A tyrosine projects from a helix of the target, a bacterial NIPSNAP domain-containing protein, at a site it shares with arginines, hydrophobic side chains and a stretch of β-strand. The binder is an antibody Fv. All structures and binding effects here are computed, and none is measured. Numbering runs sequentially along each chain.

Target: MIFEMRIYTIKIGQLNNYINHFETIGMPIISKYATLVGYWHTEIGELNQVIHIWSYHDLNERSQKRIELYKDSEWLTEFIPEAMNMLEKQESKILSAANFSPIK

Starting Fv: VH: QITLKESGPTLVKPTQTLTLTCSFSGFALNTDLVSVGWIRQPPGKALEWLALINYKDEKSHTTSLKTRLTISKDTSKNQVVLTMTNMDPVDTATYYCARLAILGLGDHLAVDIWGQGTTVTVSS VL: ELVLTQPPSVSAAPGQKVTISCSGSSSNFLLYDISWYQQLPGTAPKLLIYDQLPANSGIPDRFSGSKSGTSATLGITGLQTGDEADYYCGTSSSSLDTFVFGGGTELTVL

Backbone model:
Amino acid sequence: MIFEMRIYTIKIGQLNNYINHFETIGMPIISKYATLVGYWHTEIGELNQVIHIWSYHDLNERSQKRIELYKDSEWLTEFIPEAMNMLEKQESKILSAANFSPIK
Amino acid sequence: QITLKESGPTLVKPTQTLTLTCSFSGFALNTDLVSVGWIRQPPGKALEWLALINYKDEKSHTTSLKTRLTISKDTSKNQVVLTMTNMDPVDTATYYCARLAILGLGDHLAVDIWGQGTTVTVSS
Amino acid sequence: ELVLTQPPSVSAAPGQKVTISCSGSSSNFLLYDISWYQQLPGTAPKLLIYDQLPANSGIPDRFSGSKSGTSATLGITGLQTGDEADYYCGTSSSSLDTFVFGGGTELTVL
Repeated sequence: MIFEMRIYTIKIGQLNNYINHFETIGMPIISKYATLVGYWHTEIGELNQVIHIWSYHDLNERSQKRIELYKDSEWLTEFIPEAMNMLEKQESKILSAANFSPIK
Repeated sequence: QITLKESGPTLVKPTQTLTLTCSFSGFALNTDLVSVGWIRQPPGKALEWLALINYKDEKSHTTSLKTRLTISKDTSKNQVVLTMTNMDPVDTATYYCARLAILGLGDHLAVDIWGQGTTVTVSS
Repeated sequence: ELVLTQPPSVSAAPGQKVTISCSGSSSNFLLYDISWYQQLPGTAPKLLIYDQLPANSGIPDRFSGSKSGTSATLGITGLQTGDEADYYCGTSSSSLDTFVFGGGTELTVL
């Protein structure tokens, strides 16, 4: 099991719009292809960020599921255009769980 | 509707400094998702990335030419400038200005828009 | 530092399928968004494939990308004489750091 943490920096004033757009449009689509572990936004520190973690069996599954997601016409036409207009920066980290982690 | 146009000299003598200007339109350099850069191609040879610059003035240069390259921008004019010192005949190439972007929710740049290129000959 | 290696040339007849490989030097190759570029003779390159998917709706379905292990592959089916070009793979080392191209592959349609 591997995990991917994605960190998106949202344009000033757009954070609530991004979260609403993901909740109403993005999540119903992406949930067909990926498993959400958690979805957060920053309260203190570097503001205007969403931080979200996904799980995959391995990197091959991740690669295959991203292909399937980006062939979904609703993802490309209903989610991506507005989402990309609200983003300033995208970061990603691939993680392995420590043996003591409750999620592994 | 997105365009990038290279301008500058087409003939340079050995040891001179090359200055190329990229004028772009149809997009703004205002997020980390988009950068502007330079790529060259010697006649009959492979593409070689040279440098890029983003809206925060963060810069990257190919390691082999780092001491010879300077990249800068003028955001008010939508221009990016490449300067390359101590030109040599081996630097004869077509020079492309390009937009590099992260597409979709990916993590790595692709060169999504290319200029026409300008051919620079370095000879006596 | 990622190095991308391509065969120097490939050839096939019209109507056939051809594949072009792009081998990476990193065991983490699957994390890279590999892009493919077509350069027709005398023209600037254009982006065909971004991370195994067509870059835009104007890219014909006969162009495809795949990635497995430490290698990416550009596939072209129904080969046409107009597909005769140089093909490059490329990626960045991370967002906003450096960019690298493969050495390019000359496709000849015989």

At the start, CDR-H3 places heavy-chain Leu105 among target Tyr8, Trp75, Ile80 and Met84, with its backbone hydrogen-bonded to Arg6 and Tyr70. Heavy-chain Asp107 forms salt bridges with target Arg6 and Arg62. CDR-H1 and CDR-H2 meet the strand around target Glu88, while the light chain lies mainly along the helix carrying Tyr70.

On this prediction, heavy-chain L33F + G106D would make binding far weaker than in the starting design. Originally, Leu33 rests against target Leu87, Lys89 and Gln90, and the Gly106 backbone hydrogen-bonds to Gln90. The variant cannot be placed reliably, so crowding by either larger side chain is only a guess.

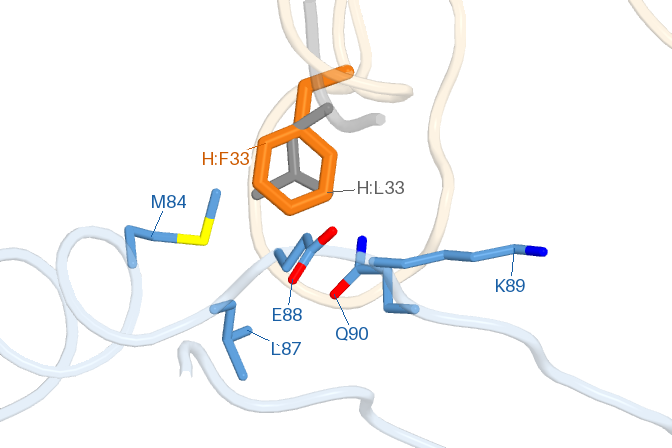
Heavy-chain L33F near target Leu87, Lys89 and Gln90, with the old side chain gray, the new one orange and target residues blue. In every panel, a dashed line is a polar contact in that particular model; the discussion ignores those that don't recur across predictions.

The heavy-chain Y55K variant is predicted to bind far less tightly than the current lead, still the starting design. Tyr55 both touches and hydrogen-bonds to target Glu88. Lysine could in principle pair with that carboxylate, but no dependable pose emerges, suggesting that a flexible cation is a poor substitute for the ring and hydroxyl.

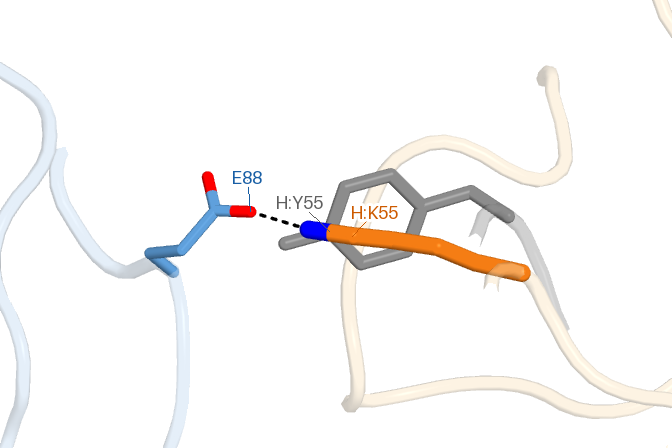
Heavy-chain Y55K beside target Glu88.

With light-chain L31Y, predicted affinity increases greatly, and this variant becomes the current lead. In CDR-L1, Leu31 contacts target Leu59 and Ile94. Tyr31 lies against Arg62, Ser92 and Ile94 and hydrogen-bonds to both the backbone and side chain of Ser92. Its hydroxyl probably anchors the loop to the strand as leucine cannot. Light-chain Asp33 also gains a salt bridge with target Arg66.

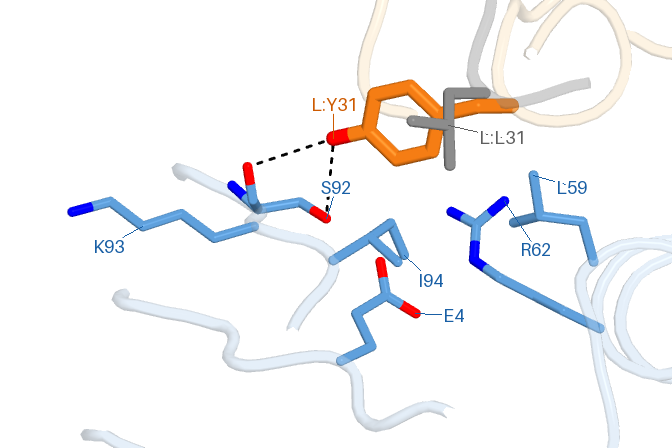
Light-chain L31Y among target Leu59, Arg62, Ser92 and Ile94.

For light-chain L30M, modelled binding is about steady, and the mutation is not kept. Both side chains cover target Leu59 and Asn60, so methionine appears to offer nothing beyond leucine.

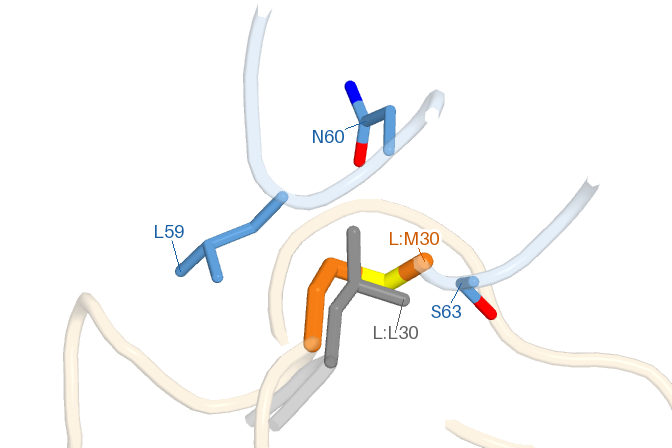
Light-chain L30M beside target Leu59, Asn60 and Ser63.

Heavy-chain D32G, in CDR-H1, has essentially no net effect on computed binding, and the current lead stays. Contact with target Lys89 goes, as does that between heavy-chain Leu105 and target Tyr8. The main-chain hydrogen bond to target Glu88 needs no side chain and survives, which may explain the tolerance.

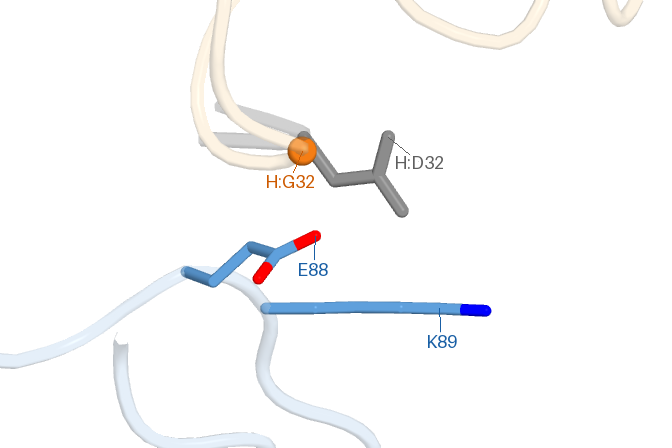
Heavy-chain D32G next to target Glu88 and Lys89.

Heavy-chain G104L + light-chain D51M would, as modelled, strengthen binding, and both are carried forward. Gly104 only skims the target, and Asp51 in CDR-L2 only grazes target Arg66. Leu104 and Met51 both settle against target Tyr70, whose hydrogen bond shifts from the backbone of heavy-chain Leu105 to that of Leu104. Leu105 gains target Phe79 and Leu87, while CDR-L2 gives up packing on Ile67 and Lys71. Burying the Tyr70 ring plausibly helps, though neither mutation is tested alone.

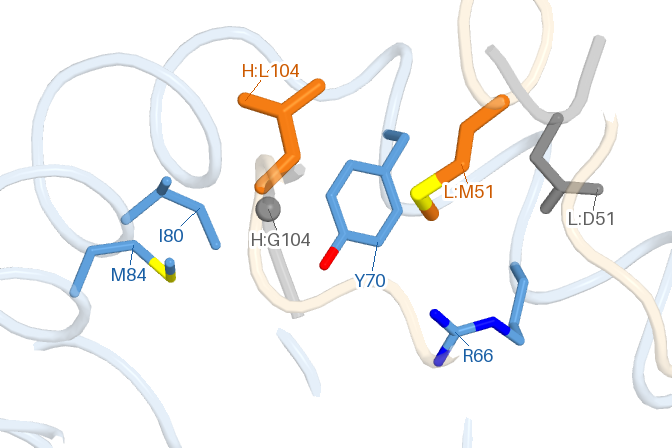
Heavy-chain G104L + light-chain D51M with target Arg66, Tyr70, Ile80 and Met84.

The heavy-chain L105V variant forms a complex predicted to be much looser than the current lead's. Leucine reaches target Phe79, Ile80, Met84 and Leu87, whereas valine meets Tyr70 and Ile80, and the backbone hydrogen bond moves from Arg6 to Tyr70. The shorter, β-branched side chain probably underfills this hydrophobic pocket.

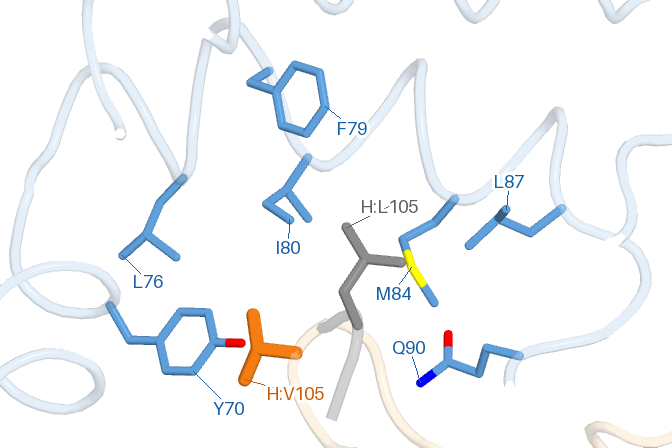
Heavy-chain L105V among target Tyr70, Phe79, Ile80, Met84 and Leu87.

With heavy-chain L105T, expected affinity falls far below the current lead's. Threonine keeps target Ile80 and Met84, hydrogen-bonds to Tyr70 and adds backbone bonds to Arg66 and Gln90, but loses Phe79 and Leu87. Extra polar contacts apparently cannot replace leucine's nonpolar bulk.

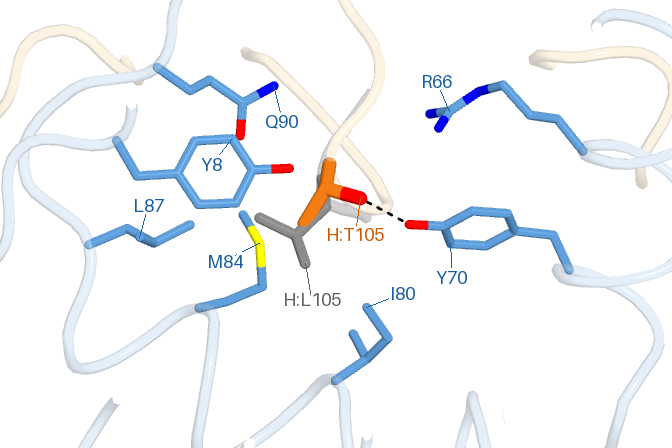
Heavy-chain L105T among target Arg66, Tyr70, Ile80, Met84 and Gln90.

For heavy-chain D32G + L104Y, predicted binding is higher, and the pair joins the current lead. Gly32 keeps the main-chain bond to target Glu88 but gives up packing and a salt bridge with Lys89. Tyr104 holds target Tyr70 through the same kinds of contact as leucine, while heavy-chain Leu105 loses target Phe79 and Leu87. The contacts do not explain the gain. Since D32G alone is neutral in an earlier background, a favorable pairing of aromatic rings is a reasonable but unproven reading.

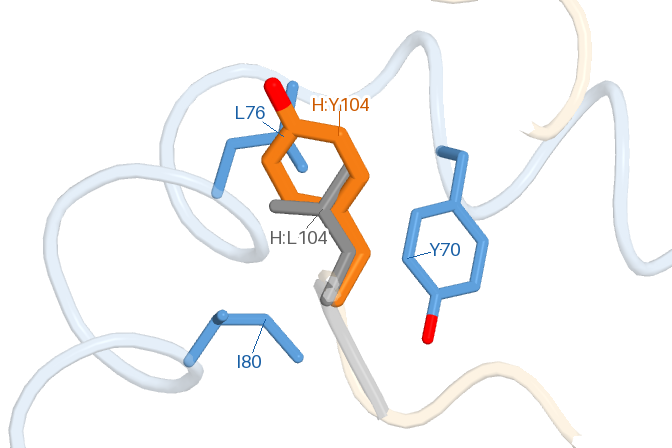
Heavy-chain L104Y beside target Tyr70, Leu76 and Ile80.

Light-chain Y31E + Q52Y brings a large impairment in modelled binding. Glu31 loses the tyrosine's hydrogen bonds to target Ser92 and scarcely reaches Arg62 and Ile94. Tyr52 packs against target Ile67, which glutamine now only brushes. Heavy-chain Asp107 also loses target Gln90 and Ser92. Removing Tyr31 is the likelier cause, given its earlier benefit, but Q52Y may contribute.

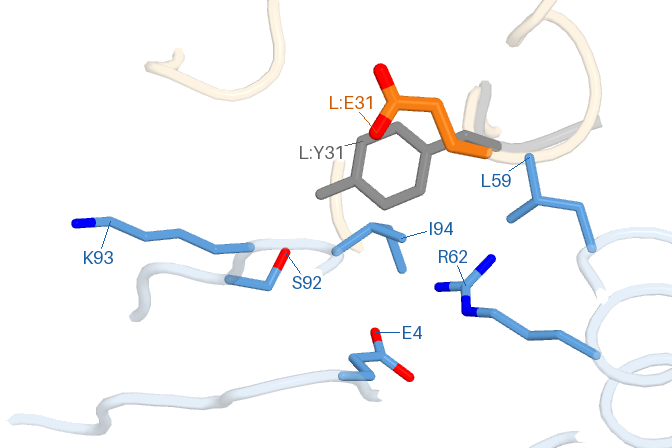
Light-chain Y31E near target Glu4, Arg62, Ser92 and Ile94.

On this prediction, heavy-chain Y104I + L105N would weaken binding. Ile104 preserves the packing and backbone bond with target Tyr70. Asn105 still touches target Ile80 and Met84, but trades the backbone bond to Arg6 for hydrogen bonds to Tyr8 and Tyr70. The cost may come from burying an amide, losing the ring at 104, or both.

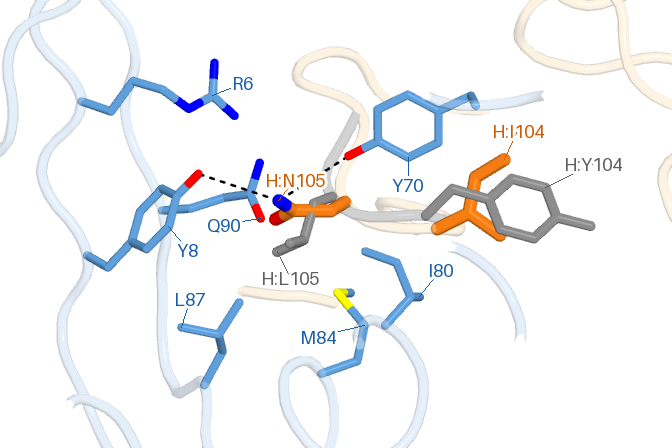
Heavy-chain Y104I + L105N with target Arg6, Tyr8, Tyr70, Ile80 and Met84.

The heavy-chain L33K + Y55I variant is computed to bind less tightly than the current lead. Lys33 retains contact with target Leu87 and adds hydrogen bonds to the backbones of Met84, Leu87 and Glu88, but brings its charge near target Lys11. Ile55 loses the tyrosine's hold on Glu88, and heavy-chain Thr31 slips off that residue too. Repulsion and lost packing may outweigh the new bonds.

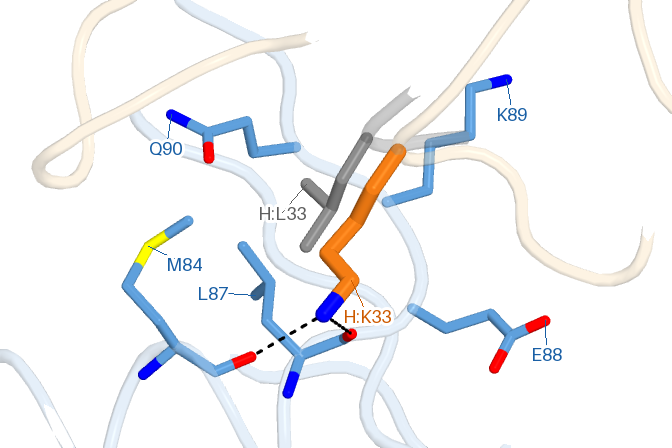
Heavy-chain L33K beside target Met84, Leu87 and Glu88.

With heavy-chain I102L + G106E, predicted affinity decreases. Either residue at 102 hardly meets target Met84 and Gln90, and Glu106 keeps glycine's backbone bond to Gln90. The hydrogen bond to target Tyr70 moves from the backbone of heavy-chain Tyr104 to that of Leu105. This hints at a rearranged CDR-H3, but the contacts give no clear cause.

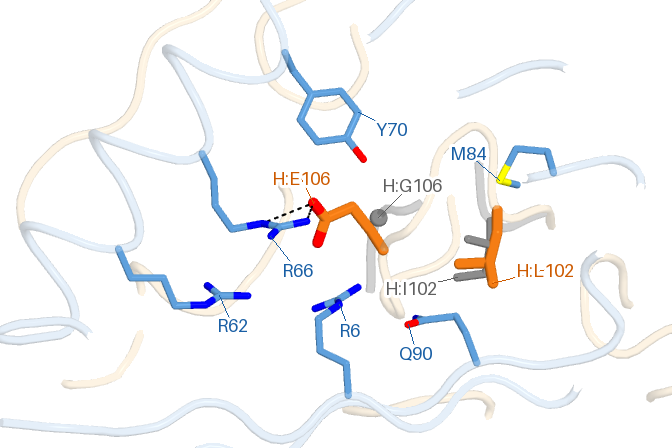
Heavy-chain I102L + G106E with target Arg66, Tyr70, Met84 and Gln90.

For heavy-chain Y55H + light-chain N28I, computed binding is lower. Tyr55 engages target Glu88 and Asn28 rests on target Leu59, whereas neither replacement makes a lasting contact. Histidine may be too short to reach the carboxylate, although either loss could account for the drop.

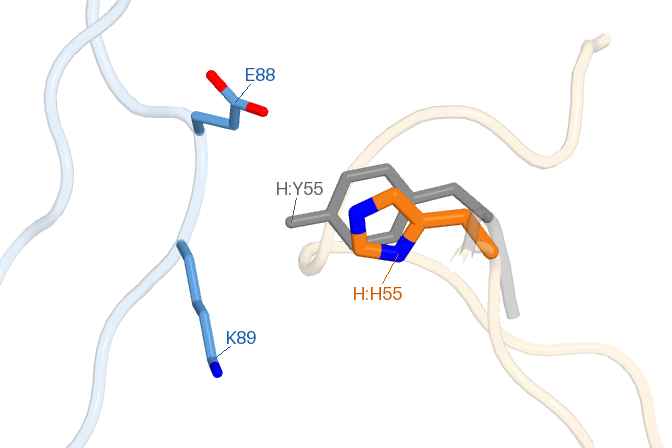
Heavy-chain Y55H near target Glu88 and Lys89.

Heavy-chain Y104I + light-chain M51V impairs predicted binding. Both new residues still touch target Tyr70, and Ile104 adds Ile80, but its backbone bond to Tyr70 is gone. Light-chain Asn28 also loses target Leu59. Smaller, β-branched side chains may enclose Tyr70 less well.

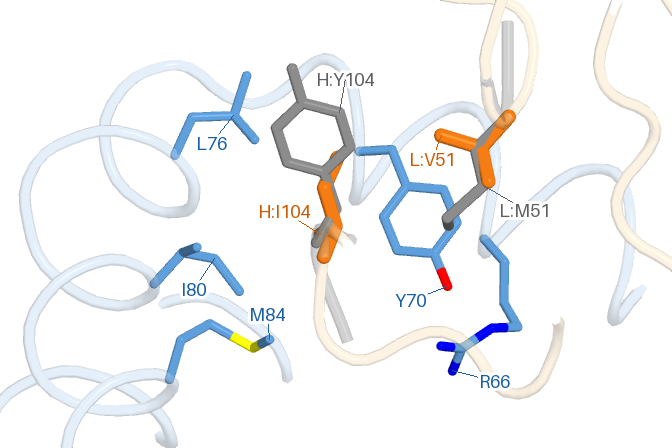
Heavy-chain Y104I + light-chain M51V with target Tyr70, Leu76 and Ile80.

The best design overall carries heavy-chain D32G + G104Y and light-chain L31Y + D51M. It is predicted to bind far better than the start, with a confidently modelled interface.

Final Fv: VH: QITLKESGPTLVKPTQTLTLTCSFSGFALNTGLVSVGWIRQPPGKALEWLALINYKDEKSHTTSLKTRLTISKDTSKNQVVLTMTNMDPVDTATYYCARLAILYLGDHLAVDIWGQGTTVTVSS VL: ELVLTQPPSVSAAPGQKVTISCSGSSSNFLYYDISWYQQLPGTAPKLLIYMQLPANSGIPDRFSGSKSGTSATLGITGLQTGDEADYYCGTSSSSLDTFVFGGGTELTVL

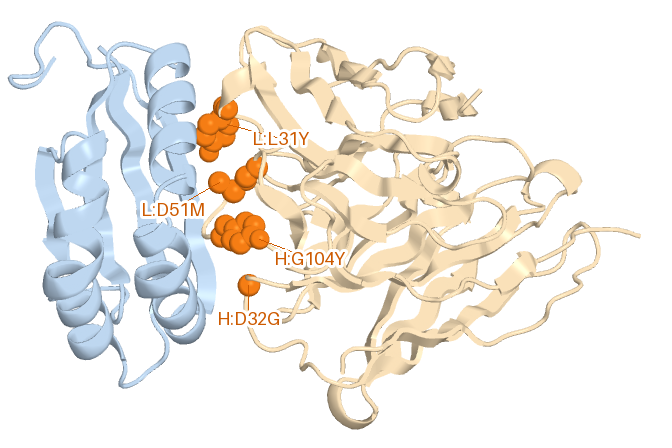
The final complex, with the target pale blue, the binder pale orange and side chains that differ from the start as orange spheres.

The predictions favor leucine at heavy-chain 105 against target Ile80 and Met84, tyrosine at light-chain 31 bonding to target Ser92, and tyrosine at heavy-chain 55 holding target Glu88. Around target Tyr70, they prefer heavy-chain Tyr104 with light-chain Met51, on evidence from combined mutations only. Heavy-chain Asp107 pairs with target Arg6 and Arg62, though it is never varied. Heavy-chain 32 binds through its backbone and accepts glycine, and light-chain 30 takes leucine or methionine.

They disfavor small or polar residues at heavy-chain 105 and the tested replacements for the tyrosines. More tentatively, they favor keeping heavy-chain Leu33 and Gly106. Extra hydrogen bonds are not expected to pay at this site when they come at the expense of well-fitted hydrophobic or aromatic side chains.